# Side-chain changes in a minibinder against a VbhA antitoxin domain

The target, a bacterial antitoxin VbhA domain-containing protein, presented a mostly helical site where leucines, valines and tyrosines lay among charged side chains. A binder had to cover the nonpolar surface while leaving nearby charges either paired or exposed to water.

Target sequence: MSPASTSTHPADTYEDILAALSPQERRLVHDVVVSGAIEGYTPDRESVARLADLASGKITGDQYRAELLASVRHHAQP

Starting minibinder, 79 residues: MSFREELRELRAELRKNPEFIKFFFRAKSLFIFAKRRGEKSPDELKAEKKEFLRELRKVLPPEEGDRLERMQEILDRLL

A model of the two together, with the target as the first chain:
């Protein structure tokens, strides 16, 4: 029997990722997540993980930007 | 049209286009981080947002690129 049989909260999807961040890094990611939630979007785990990598400095802003643009190009090519 | 009305129109477009919502979320984080770290002025951030949208237009399919161009001012303010 599943203890969470009704629904999975968005925080349950990426809470462990946020817990691994410093308080300052966690606030940065949380602010972006909240901004998305206001627009009616709940990010998937992958999006939060990449955001956490950006927040912790694991990737640069330029690298994050390049990957974002490349993901669009890949999708557009049948 | 006021900014608030333009924002409502953007939200309606975002609901029609789940891929754009995902992209918007990821793009917004880039500018929130730059803003929070204080490394760039508001004018510099605005210029970077416009350049990002221009780069995005180049890689989008023509139909999506035309849509982005129509909403460029709204997106620039939201990012």
């Amino acid at each position: 029997m599943s203890p969470a049989s009704t629904s999975t909260h968005p925080a349950d999807t990426y809470e462990d990722i946020l817990a691994a961040l410093s308080p300052q890094e966690r606030r940065l990611v949380h602010d972006v997540v909240v901004s998305g939630a206001i627009e009616g979007y709940t990010p998937d785990r992958e999006s939060v993980a990449r955001l956490a990598d950006l927040a912790s400095g694991k990737i640069t802003g330029d690298q994050y930007r390049a990957e974002l643009l490349a993901s669009v190009r890949h999708h557009a090519q049948p | 049209m006021s900014f608030r009305e333009e924002l409502r129109e953007l939200r309606a477009e975002l609901r029609k286009n789940p891929e754009f919502i995902k992209f918007f979320f990821r793009a917004k984080s880039l500018f929130i981080f730059a803003k929070r770290r204080g490394e760039k002025s508001p004018d510099e951030l605005k210029a970077e947002k416009k350049e990002f949208l221009r780069e995005l237009r180049k890689v989008l399919p023509p139909e999506e690129g035309d849509r982005l161009e129509r909403m460029q001012e709204i997106l620039d303010r939201l990012l």

All structures and effects on binding were computed with a model, and none was measured. Each variant was made from the best design so far and compared with it.

## Helices 2 and 3 and their surroundings

The first variant had proline in place of Ile21, methionine in place of Lys28 and alanine in place of Phe52. On binder helix 2, Ile21 had touched target Tyr41 and Lys28 had hydrogen-bonded to target Ser35. On helix 3, Phe52 had covered target Arg65, Leu68 and Leu69. The variant ranked lower and gave no reliable model of the complex. Helix distortion, a lost hydrogen bond and reduced packing were all possible causes.

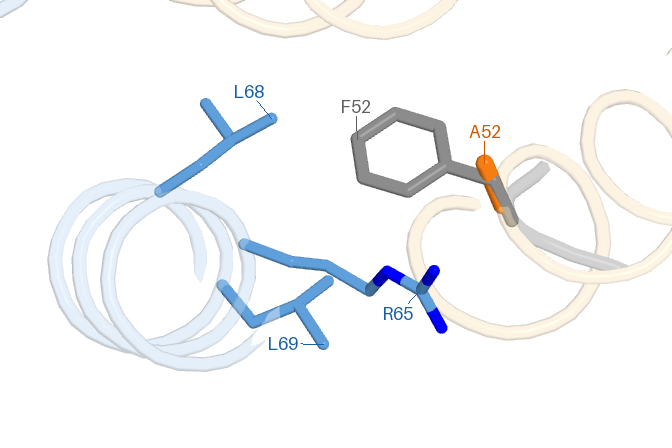
Alanine in place of Phe52 near target Arg65, Leu68 and Leu69, with the old side chain gray, the new one orange and target residues blue. Dashes in these pictures mark polar contacts in a single prediction; a bond that most other predictions lack is treated as absent in the text.

Glutamine in place of Glu19 was paired with tyrosine in place of Arg36, at opposite ends of helix 2. Glu19 had rested against target His75, while Arg36 had touched target Leu28 and formed a salt bridge with Asp31. The pair came out behind in the prediction. Its placement on the target was uncertain, but losing the charge that paired with Asp31 may have contributed.

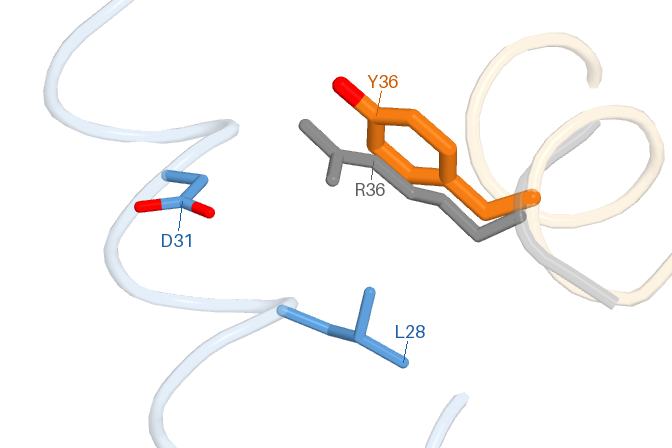
Tyrosine in place of Arg36, near target Leu28 and Asp31.

Another variant carried glutamine in place of Arg11, tyrosine in place of Phe33 and methionine in place of Leu56. Arg11, on helix 1, had grazed target Glu39, and Leu56, on helix 3, had met target Val72. Phe33, on helix 2, had sat among target Leu28, Val29, Val32, Leu51, Leu54 and Ala55. This design was predicted to bind worse, and no dependable arrangement emerged. A hydroxyl may have suited that nonpolar pocket poorly, although its effect was not isolated.

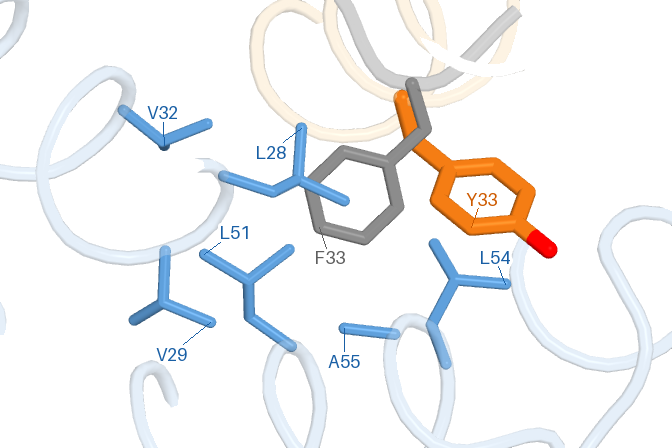
Tyrosine in place of Phe33, among target Leu28, Val29, Val32, Leu51, Leu54 and Ala55.

Isoleucine in place of Arg11 came with leucine in place of Phe24 and aspartate in place of Glu55. Arg11 had brushed target Glu39, Phe24 on helix 2 had lacked a consistent partner, and Glu55 on helix 3 had touched target Leu69. The set was predicted to be tolerated, ranking about level, and the starting design was retained. Asp55 kept Leu69 and added a salt bridge to target Arg65, while the other two positions stayed peripheral. Binder Arg26 lost its hydrogen bond to target Ser47, so small changes may have cancelled.

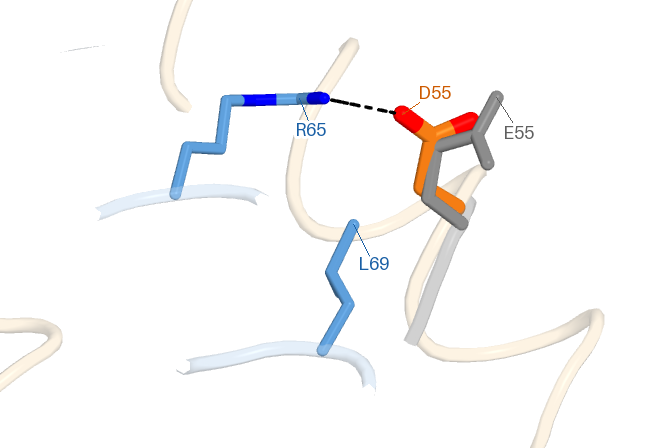
Aspartate in place of Glu55, near target Arg65 and Leu69.

Phenylalanine in place of Glu19 was combined with aspartate in place of Glu48, on helix 3, and isoleucine in place of Leu56. The old residues had met target His75, Arg65 (only faintly) and Val72, respectively. The variant came out ahead in the prediction, and all three substitutions were carried forward. Phe19 lay across target Ser71, Val72 and His75, Ile56 reached Leu69 as well as Val72, and Asp48 remained marginal. Binder Arg11 gained a hydrogen bond to the backbone of target Ile38, and binder Glu64 gained one to His75. Fuller nonpolar coverage around Val72 was a plausible reason, though no single substitution could be credited.

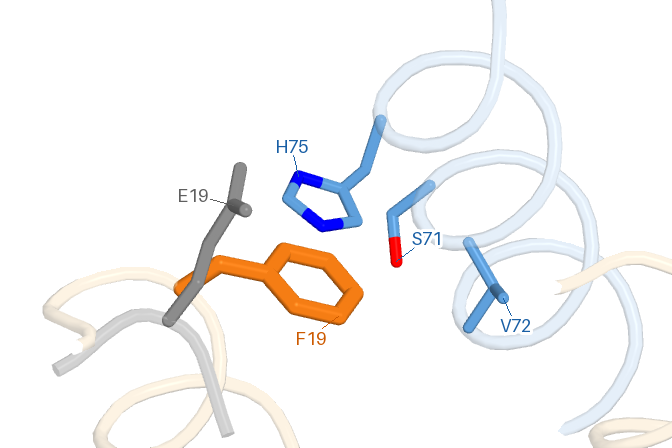
Phenylalanine in place of Glu19, near target Ser71, Val72 and His75.

## The central face of helix 2 and its neighbours

The next variant had isoleucine in place of Phe25, glutamate in place of Arg26 and leucine in place of Phe52. Phe25 had nestled among target Val32, Val33, Tyr41, Pro43, Ser47 and Leu51. Arg26 had contacted target Tyr64 and Leu68, and Phe52 target Arg65, Leu68 and Leu69. The modelled interaction got weaker. Ile25 met target Ser35 and Gly36 instead of the old pocket, and Leu52 lost Leu68. Glu26 paired with target Ser47 and Arg50, but binder Lys22 lost its salt bridges to target Asp44 and Glu46 and lay near the like-charged Arg50. The vacated pocket and rearranged charges may both have mattered.

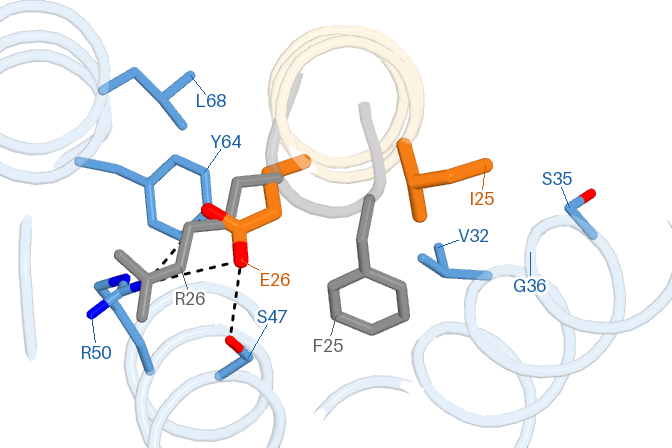
Isoleucine in place of Phe25 and glutamate in place of Arg26, with target Val32, Ser35, Gly36, Ser47, Arg50, Tyr64 and Leu68.

Leucine in place of Phe33 was tested alone, in the pocket lined by target Leu28, Val29, Val32, Leu51, Leu54 and Ala55. It ranked higher and became the best design so far. Leu33 retained only Leu51, Leu54 and Ala55, and binder Arg26 regained its hydrogen bond to target Ser47. The contacts did not clearly explain the gain; a smaller nonpolar side chain may have let the helix settle more comfortably.

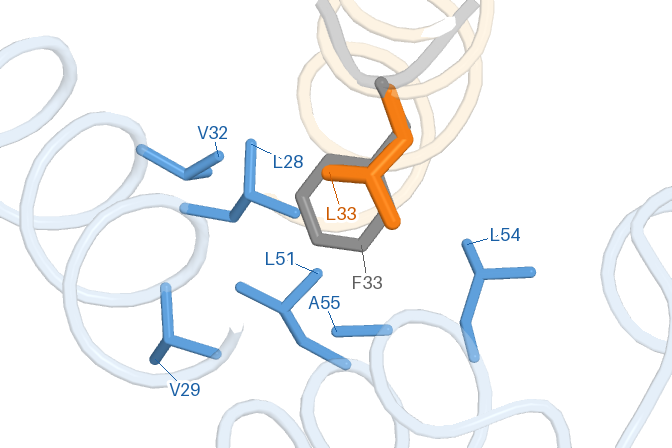
Leucine in place of Phe33, among target Leu28, Val29, Val32, Leu51, Leu54 and Ala55.

Lysine in place of Phe23 altered a helix 2 residue that had rested on target Leu68 and Val72. The variant was predicted to bind far worse, and the binder could not be reliably positioned. Exchanging an aromatic ring for a charge against two aliphatic side chains was the likely cost.

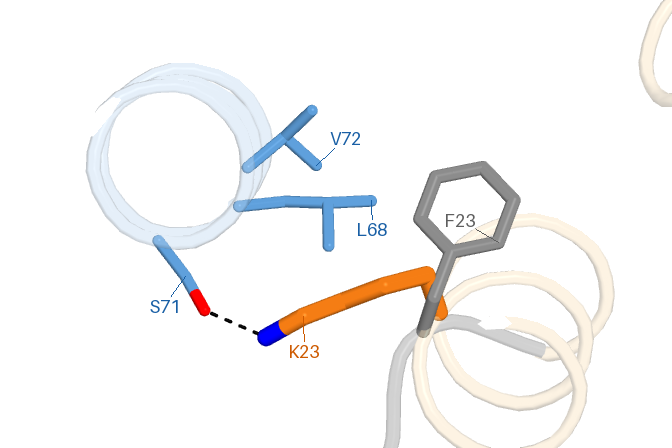
Lysine in place of Phe23, near target Leu68, Ser71 and Val72.

Further along helix 2, histidine was put in place of Leu30, which had fitted against target Gly61, Tyr64 and Arg65. This variant ranked far lower. His30 kept the same neighbours, while binder Arg11 lost its bond to target Ile38 and binder Asp48 gained a salt bridge to Arg65. These shifts did not readily explain so large a drop. The flat, polar ring probably matched the surface over Gly61 less well than leucine.

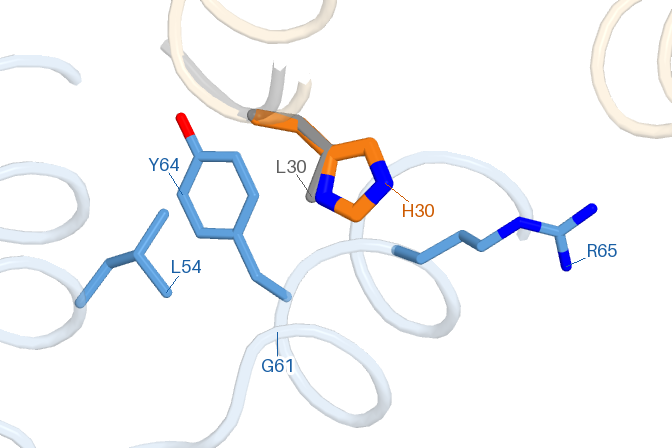
Histidine in place of Leu30, near target Leu54, Gly61, Tyr64 and Arg65.

Tryptophan in place of Arg11 was paired with serine in place of Ala27. Arg11 had bonded to the backbone of target Ile38 and touched Gly40, whereas Ala27, on helix 2, had only skimmed target Leu68. The pair was predicted to be damaging. Trp11 merely grazed target Glu39, Ser27 stayed marginal, and binder Leu14 and Phe25 lost contact with target Tyr41 and Leu51, respectively. A looser hold around the target's loop may have been responsible.

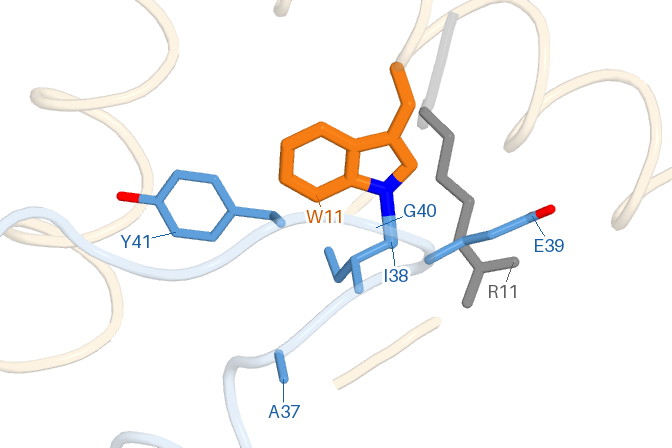
Tryptophan in place of Arg11, near target Ala37, Ile38, Glu39, Gly40 and Tyr41.

Tyrosine in place of Ala27 was paired with leucine in place of Phe52. Ala27 had skimmed target Leu68, and Phe52 had covered target Arg65, Leu68 and Leu69. The modelled interaction got stronger, and both substitutions were kept. Tyr27 still scarcely reached Leu68, and Leu52 retained the same partners. Binder Arg11 gained contact with target Glu39, while binder Arg26 lost polar links to target Glu46, Ser47 and Tyr64. The contacts offered no clear explanation, and Leu52 had also appeared in a lower-ranked variant, so the gain could be assigned only to the pair.

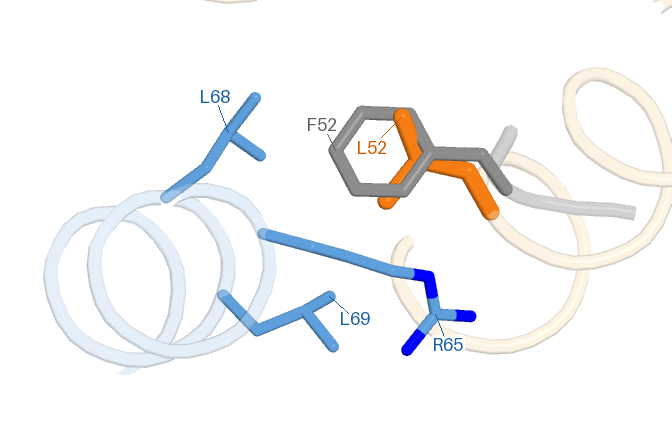
Leucine in place of Phe52, near target Arg65, Leu68 and Leu69.

## The surface around target Val72

Lysine in place of Phe23 was tested on this updated design, where the ring still lay on target Leu68 and Val72. It came out far behind in the prediction. This time the complex could be modelled, with Lys23 touching both residues and hydrogen-bonding to target Ser71. However, binder Phe19 lost Val72, and binder Phe25 lost target Val33. Together, the two lysine variants suggested that a charged chain could not stand in for the broad nonpolar ring.

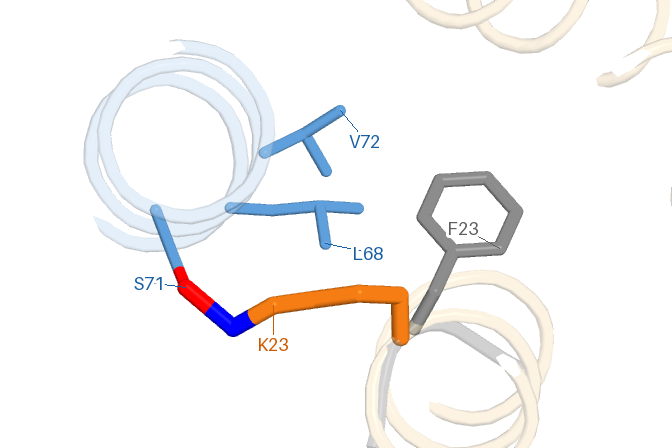
Lysine in place of Phe23, beside target Leu68, Ser71 and Val72.

Glycine was put in place of Leu60, which had reached target Val72 from the loop after helix 3. The substitution was predicted to be highly damaging. Gly60 only brushed target Ala76, and binder Glu64 lost its hold on target His75. Removing the side chain probably reduced the cover over Val72 and made the loop more flexible.

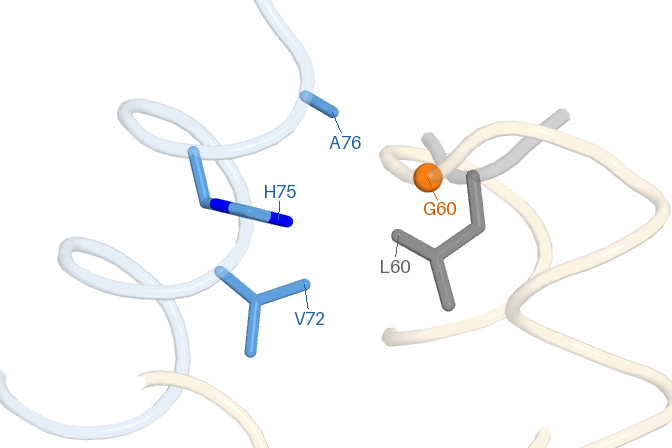
Glycine in place of Leu60, near target Val72, His75 and Ala76.

## The region around target Tyr41

Isoleucine in place of Phe24 was combined with glycine in place of Phe25 and serine in place of Glu51. Phe24 had made glancing contact with target Tyr41, as had Glu51, on helix 3, with target Arg65. Phe25 had filled the pocket formed by target Val32, Val33, Tyr41, Pro43, Ser47 and Leu51. The modelled interaction got much weaker. Ile24 settled against Tyr41 and Ser51 hydrogen-bonded to Arg65, but Gly25 hardly met the target and binder Leu33 lost Leu51. An emptied pocket and glycine's low helix propensity were the likeliest causes, although this substitution was not tested alone.

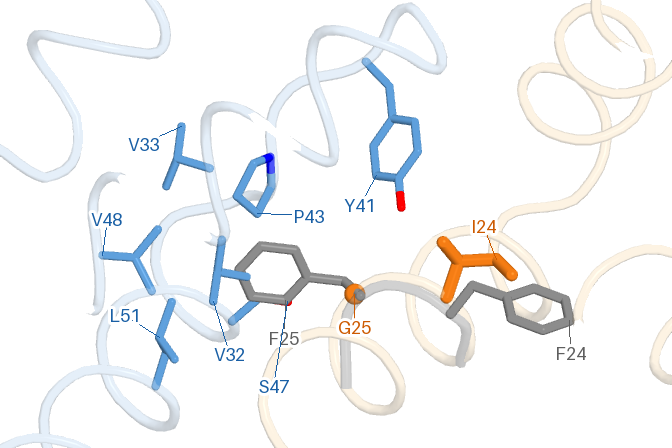
Glycine in place of Phe25 and isoleucine in place of Phe24, with target Val32, Val33, Tyr41, Pro43, Ser47, Val48 and Leu51.

Aspartate in place of Ile21 accompanied isoleucine in place of Phe24. Ile21 had lain against target Tyr41, which Phe24 had only grazed. The variant ranked lower. Asp21 remained beside Tyr41, while Ile24 had no consistent partner. Binder Leu14 lost Tyr41, and binder Arg11 lost its bond to target Ile38. A carboxylate may have disturbed the nonpolar surroundings of the tyrosine, but a role for Ile24 could not be excluded.

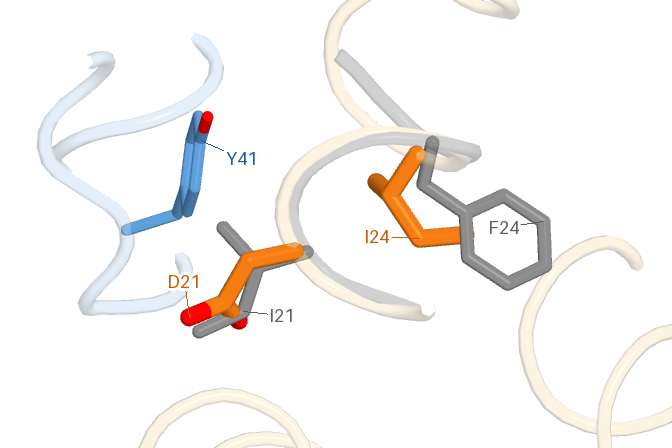
Aspartate in place of Ile21 and isoleucine in place of Phe24, near target Tyr41.

## Helix 4

On helix 4, aspartate in place of Glu64 was paired with glutamate in place of Leu75. Glu64 had touched and hydrogen-bonded to target His75, and binder Leu75 had brushed target Glu39. The design was predicted to bind far worse. Neither new residue held a steady contact, and binder Arg11, Leu14 and Phe19 lost links to target Ile38, Tyr41 and Val72, respectively. Aspartate was perhaps too short to reach the histidine, while Glu75 may have repelled Glu39 or unsettled the binder's own fold.

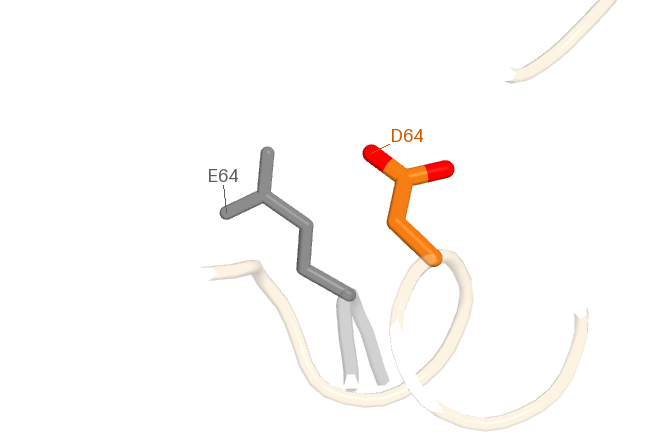
Aspartate in place of Glu64, with the previous binder superimposed on the new pose and no target residue near enough to draw.

## The interface as a whole

The best design overall ranked far higher than the start. It carried phenylalanine in place of Glu19, tyrosine in place of Ala27, leucine in place of both Phe33 and Phe52, aspartate in place of Glu48 and isoleucine in place of Leu56.

Final sequence: MSFREELRELRAELRKNPFFIKFFFRYKSLFILAKRRGEKSPDELKADKKELLREIRKVLPPEEGDRLERMQEILDRLL

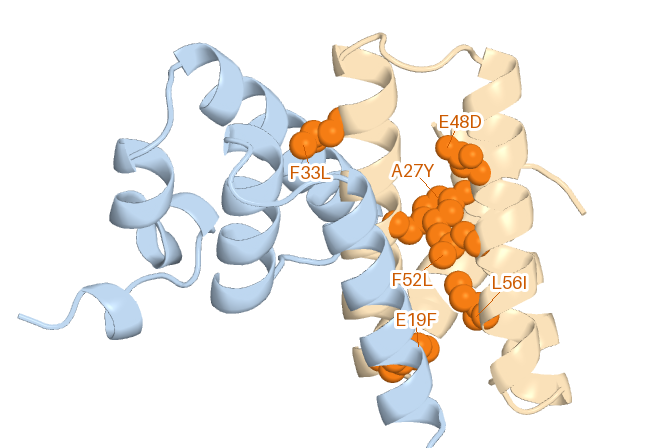
The whole final complex, with the target pale blue, the binder pale orange and side chains that differ from the start as orange spheres.

The predictions favored a nonpolar face on binder helix 2. Single substitutions gave the clearest evidence: phenylalanine over lysine at position 23, against target Leu68 and Val72; leucine over histidine at 30, against target Gly61 and Tyr64; and leucine over phenylalanine at 33, against target Leu51, Leu54 and Ala55. In the loop after helix 3, they likewise favored Leu60 over glycine beside target Val72. Combined substitutions pointed, less firmly, to aromatic rings at binder positions 19 and 25 and sizeable nonpolar side chains at 21, 52 and 56.

Around this core, the favored design kept polar partners for the target: Arg11 for the backbone of target Ile38, Glu64 for target His75, and Lys22, Lys28 and Arg36 for target Asp44, Glu39 and Asp31, respectively. None of these was tested alone, and an added hydrogen bond or salt bridge did not reliably raise a variant's rank. The predictions argued against charged or polar groups on the nonpolar face, glycine in place of a packing side chain, and the assumption that a larger residue with more contacts would fit better.